The target was bacterial muconolactone Delta-isomerase.

Target sequence: MLFMVQMQVNLPPDMPAERADKLKADEKALAQQMQRDGKWRHLWRVAGRYANVSIFDAADNDELHQMLSALPLFPYMDIQVTALARHPSAI

Starting minibinder: GPTQDEMIEMIEEAAEAGDYERGINLIMEAKKRFKLSDDTLLELSKLQMRLVLQLSAAREAAGQ

All structures were modelled, and every effect on binding is a prediction, not a measurement.

## Mutant 1: D38E

Binder D38, in helix 3, only grazed target R19. Predicted binding was essentially unchanged with D38E, and the starting design remained the reference. The longer glutamate formed a salt bridge with R19, to no evident benefit.

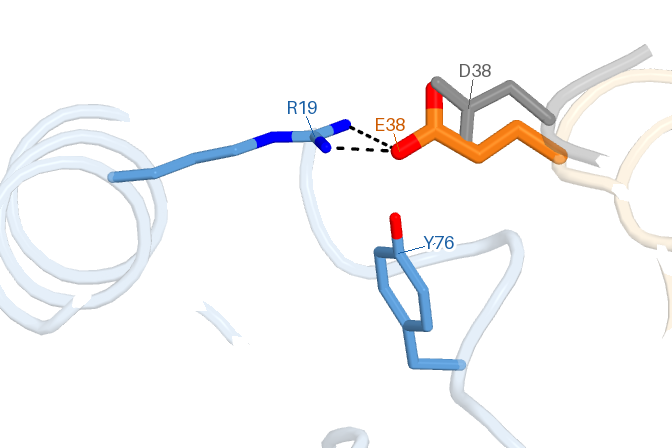
D38E near target R19 and Y76, with the old side chain gray, the new one orange and target residues blue. Throughout, dashed lines are the polar contacts of just the one model drawn; some don't hold up in repeat predictions, and the text doesn't count them.

## Mutant 2: K31Y

Binder K31, in helix 2, lightly touched target P75 and M77. K31Y was inferior by the score and was dropped. The mutant could not be placed reliably, leaving the cause unclear.

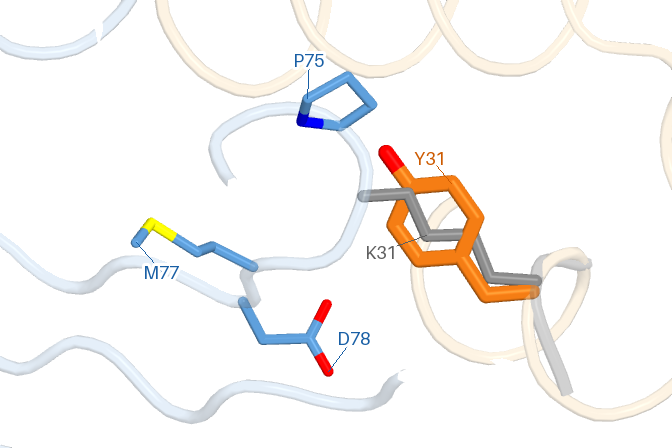
K31Y laid onto the reference pose, near target P75, M77 and D78.

## Mutant 3: M49L

Binder M49, midway along helix 3, lay against target H65, L68, F74 and I79. M49L made predicted binding far stronger and became the reference.

Leucine kept all those partners except I79. Binder L42 and K46 gained packing against target F74, and K46 also against H65, while binder M28 and V52 lost target D78 and Q80, respectively. The shorter, less flexible leucine probably fitted this largely hydrophobic patch better, letting the neighboring helix turns settle in.

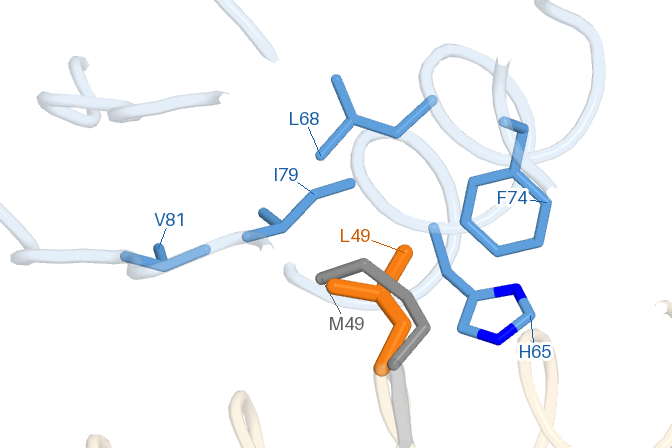
M49L with target H65, L68, F74, I79 and V81.

## Mutant 4: K46R, R50W, L53D

In helix 3, binder K46 contacted target H65 and F74, with a backbone hydrogen bond to H65. Binder R50 grazed H65, and L53 rested on target N61, H65 and V81. The triple mutant was far inferior by the score.

The binder shifted position: R46 only brushed target L30 and Q33, W50 had no stable partner, and D53 paired with target K39 beside the like-charged D37. Putting charge at a packing position may have contributed, but no mutation was isolated.

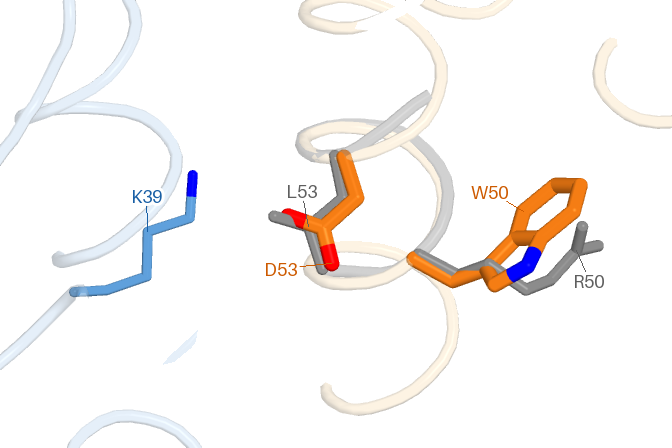
L53D and R50W near target K39, with the old binder laid onto the new pose.

## Mutant 5: K46F, L49A, R50E

Binder K46, L49 and, marginally, R50 met target H65, and the first two also covered F74. Replacing them made predicted binding much weaker. In a different pose, F46 lay on target A29 and L30, A49 on L30, and E50 held no steady contact. Alanine was plausibly too small for the original patch, though the other mutations may also have mattered.

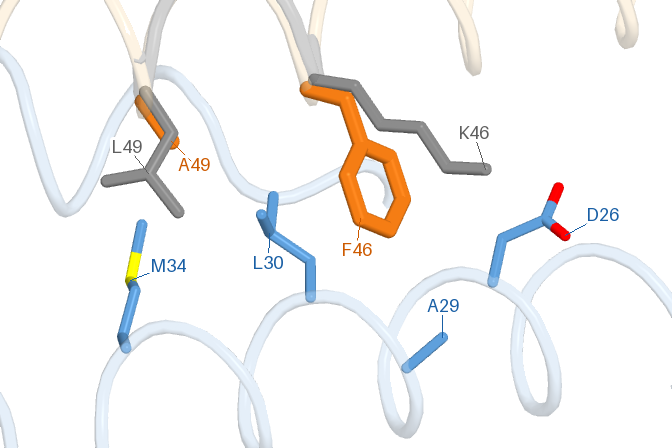
K46F and L49A near target D26, A29, L30 and M34, with the old binder laid onto the new pose.

## Mutant 6: L53F

Binder L53 sat against target N61, H65 and V81. By the score, L53F was far inferior. The ring retained those partners and added target L64, but binder K46 lost its hydrogen bond and packing with H65. The extra bulk probably disturbed the helix's fit around that histidine.

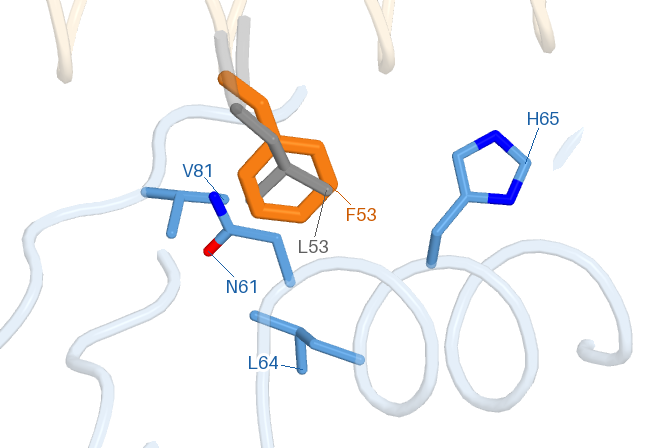
L53F with target N61, L64, H65 and V81.

## Mutant 7: S45T, K46E

Binder S45 touched target F74, and neighboring K46 engaged both H65 and F74. The pair gave far weaker predicted binding. No dependable pose emerged, so contacts could not show whether threonine's branching or the charge reversal was responsible.

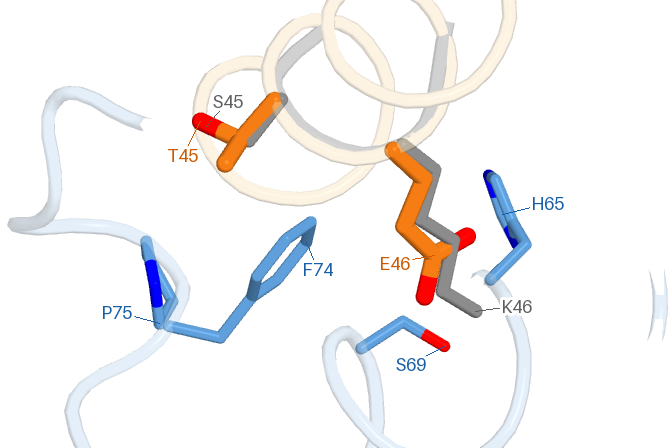
K46E and S45T laid onto the reference pose, near target H65, S69, F74 and P75.

## Mutant 8: L49N, R50H

Binder L49 nestled among target H65, L68 and F74, while R50 skimmed H65. This mutant proved far inferior by the score. The pose changed, and neither new residue held onto the target. Polar asparagine was likely a poor match for the hydrophobic patch, although its effect was not separated from that of R50H.

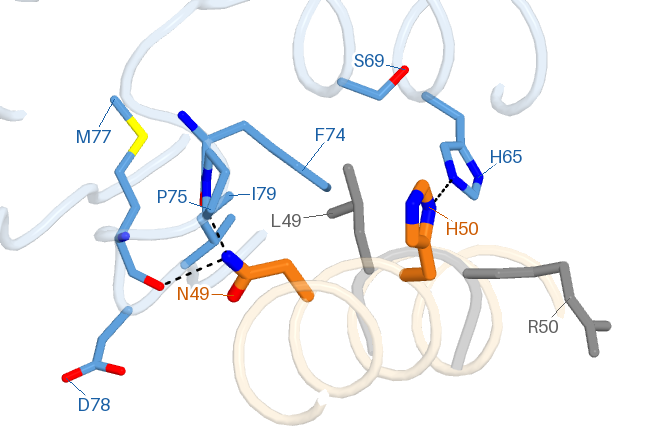
L49N and R50H with target residues including H65, F74 and I79.

## Mutant 9: S45Q

The small binder S45 lay against target F74. Predicted binding was weaker with S45Q. Yet glutamine hydrogen-bonded to the target backbone at F74 and M77 and packed against F74 and P75, while binder K31 gained a salt bridge to target D78. These added contacts did not explain the result.

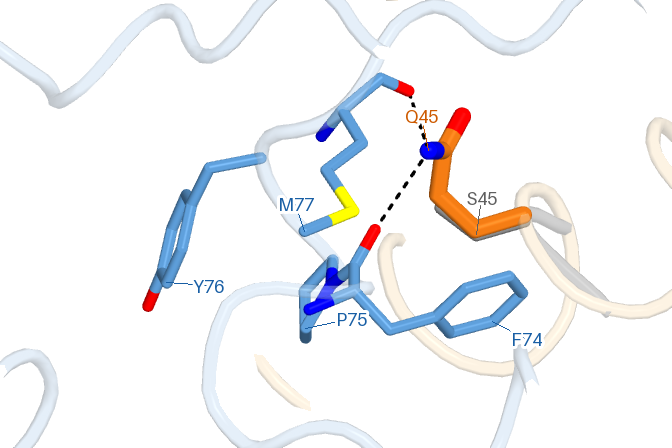
S45Q with target F74, P75, Y76 and M77.

## Mutant 10: L49I

Binder L49, in contact with target H65, L68 and F74, was exchanged for its isomer. Predicted binding became far weaker, with no trustworthy pose. Isoleucine is similarly hydrophobic but branches nearer the backbone, which suggested that shape mattered here.

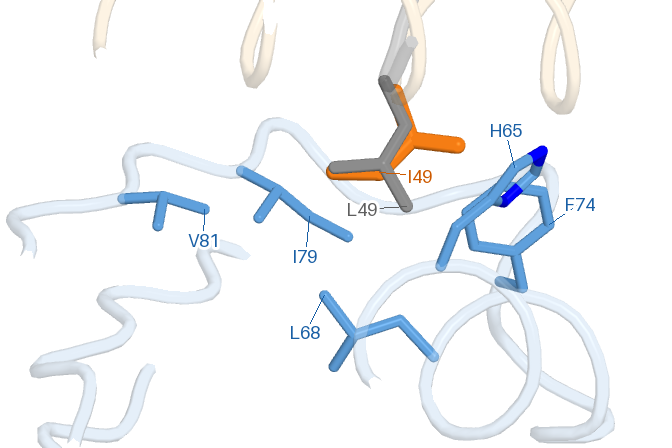
L49I with target H65, L68, F74, I79 and V81.

## Mutant 11: L41Y, K46Y

Binder L41, early in helix 3, covered target P75 and Y76, and K46 held H65 and F74. The double tyrosine mutant was far inferior by the score.

Y41 kept the same partners, whereas Y46 lay on target S69 and F74 without H65. Binder V52 and S56 gained contacts along target I79 to V81, but binder L42 left F74, and D38 lost a salt bridge that the reference made with target R19. These losses may have outweighed the gains.

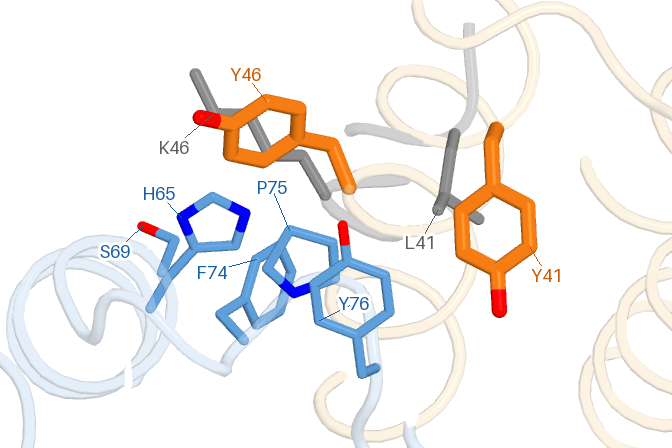
K46Y and L41Y with target H65, S69, F74, P75 and Y76.

## Mutant 12: E9R, D19E, E60A

Binder E9 in helix 1, D19 in a loop and E60 in helix 3 had no lasting target contacts. The mutant was superior by the score and became the reference, adding these mutations to M49L. The new residues made no steady contact either, so the interface offered no explanation. Reduced negative charge was one possibility.

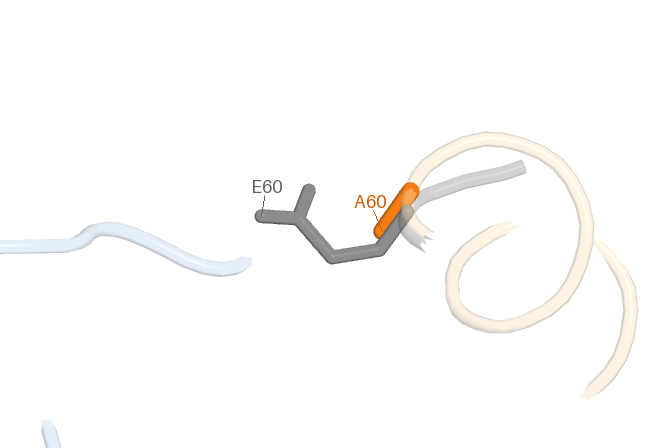
E60A, with no target residue close enough to draw.

## Mutant 13: K31R, L42N, K46R

Binder K31 brushed target P75 and M77, L42 leaned on F74, and K46 now contacted H65, S69 and F74. Together the mutations weakened predicted binding.

The binder relocated, with R31 hydrogen-bonding to the target backbone at S69 and L71, N42 meeting target D26, and R46 grazing target L30. Giving up the packing around F74 may have cost more than the new contacts returned.

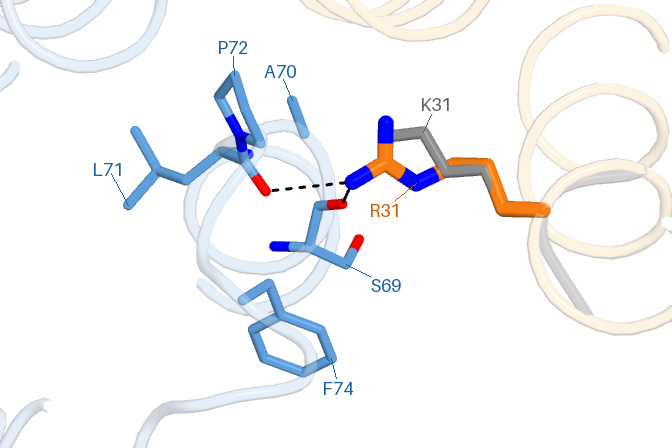
K31R near target S69, A70 and L71, with the old binder laid onto the new pose.

## Mutant 14: L42E, S45T, L49M

Binder L42, S45 and L49 all bordered target F74, and S45 also hydrogen-bonded to the target backbone at P75. Predicted binding was much weaker for this combination, and its placement was uncertain. Restoring methionine presumably undid the earlier gain, and a charge beside F74 may have added to the cost.

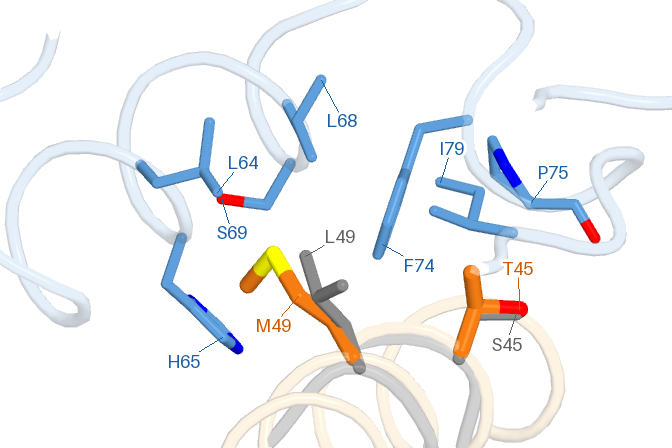
L49M and S45T laid onto the reference pose, near target H65, L68, F74 and P75.

## Mutant 15: L42D, K46T, L49F

Binder L42, K46 and L49 shared target F74, with the latter two also on H65. The score placed this mutant far below the reference. No reliable pose was found, so crowding by phenylalanine and lost hydrophobic packing at binder position 42 remained conjectures.

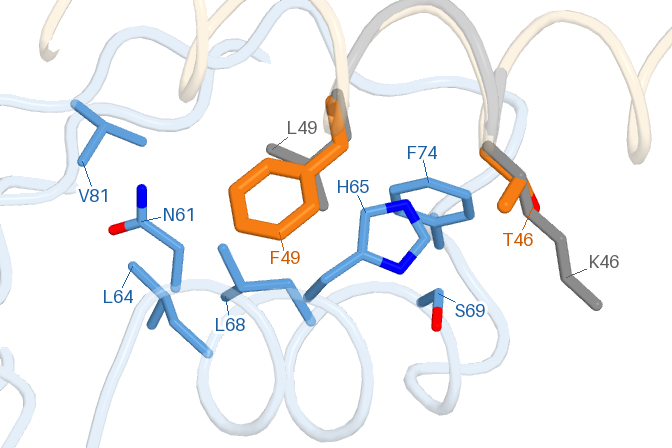
L49F and K46T laid onto the reference pose, near target H65, L68, S69 and F74.

## Mutant 16: M28R, A57S

Binder M28, in helix 2, lacked a steady target partner, and A57, late in helix 3, just reached target N61. Predicted binding was stronger, and both mutations entered the reference. R28 formed a salt bridge with target D78, and S57 hydrogen-bonded to N61. Either or both of these polar pairings at the interface's edge could have helped.

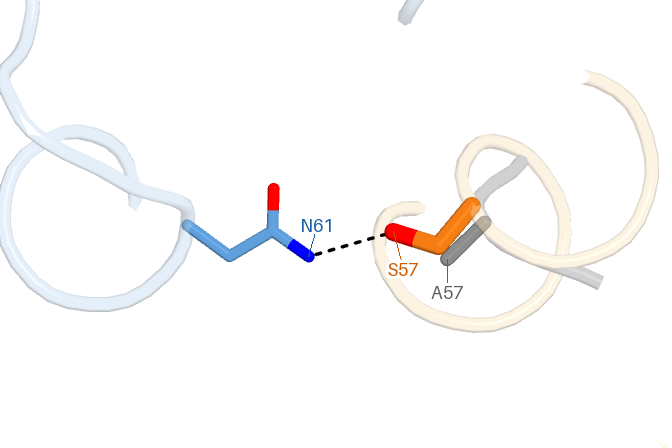
A57S beside target N61.

## Mutant 17: K46F, R50P, L53F

Binder K46, R50 and L53 all packed against target H65, with K46 supplying the backbone hydrogen bond. The mutant was far inferior by the score.

Both phenylalanines kept their predecessors' packing partners, but that hydrogen bond disappeared and P50 made no stable contact. Binder L49 lost target L68 and S57 lost N61, although binder D38 gained target Y76. Proline may have distorted helix 3, and L53F had already been unfavorable alone.

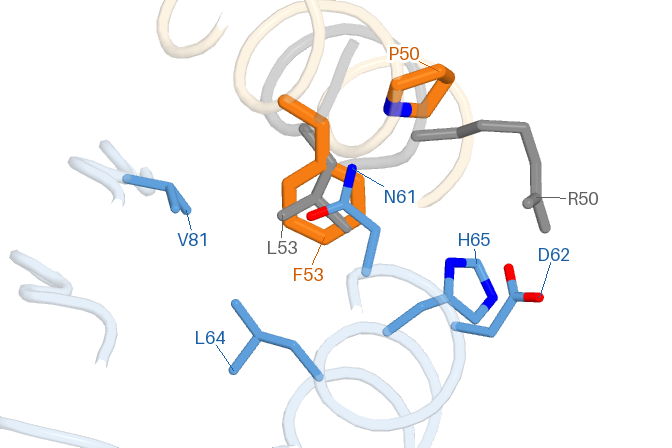
L53F and R50P with target N61, D62, L64, H65 and V81.

## Mutant 18: L42I, K46H, V52I

Binder L42 touched target F74, K46 spanned H65, S69 and F74, and V52 lay on target Q80 and V81. Predicted binding stayed about level, so the reference was retained.

I42 merely grazed target P75, H46 hydrogen-bonded to H65 and kept F74, and I52 covered I79 and V81. Binder D38 lost its salt bridge to target R19. Preserving a hydrogen bond to H65 may have made the combination tolerable.

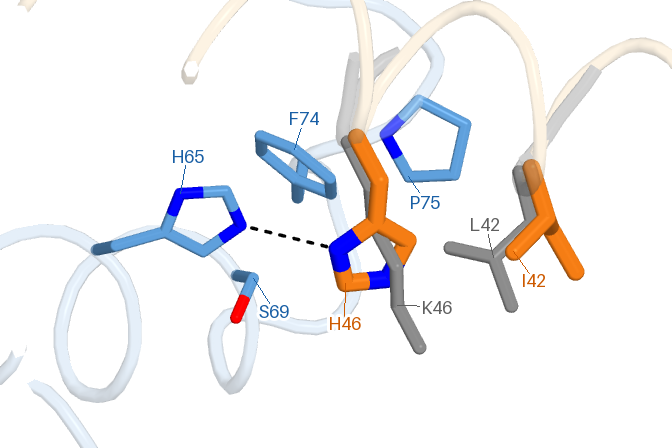
K46H and L42I with target H65, S69, F74 and P75.

## Final design

Mutant 16 was the best overall, carrying E9R, D19E, M28R, M49L, A57S and E60A. It was far superior to the start by the score, and its interface was modelled with confidence.

Final sequence: GPTQDEMIRMIEEAAEAGEYERGINLIREAKKRFKLSDDTLLELSKLQLRLVLQLSSARAAAGQ

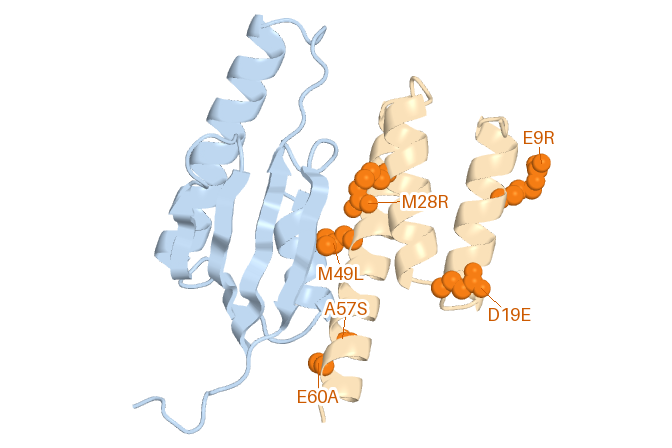
The final complex, with the target pale blue, the binder pale orange and side chains that differ from the start as orange spheres.

## What the target favored

The predictions favored a helix laying aliphatic side chains across target H65, L68, F74 and V81. Leucine at binder position 49 was far superior to methionine or isoleucine, and at 53 to phenylalanine. Binder L41, L42 and V52 extended this surface, while small S45 suited the site beside target F74 and P75 better than glutamine. Binder position 46 appeared to need a hydrogen bond to target H65, seen with both lysine and histidine.

Around that core, binder R28 and S57, facing target D78 and N61, were favorable as a pair. Binder K35 and D38 made further salt bridges with target D14 and R19, and binder K31 and S56 bonded to the target backbone.

The predictions disfavored combinations that put polar or charged residues at binder positions 42, 49 or 53, large aromatic rings in the central interface, or proline in helix 3. Extra contacts alone did not ensure stronger predicted binding, and the fit around target H65 and F74 seemed to matter most.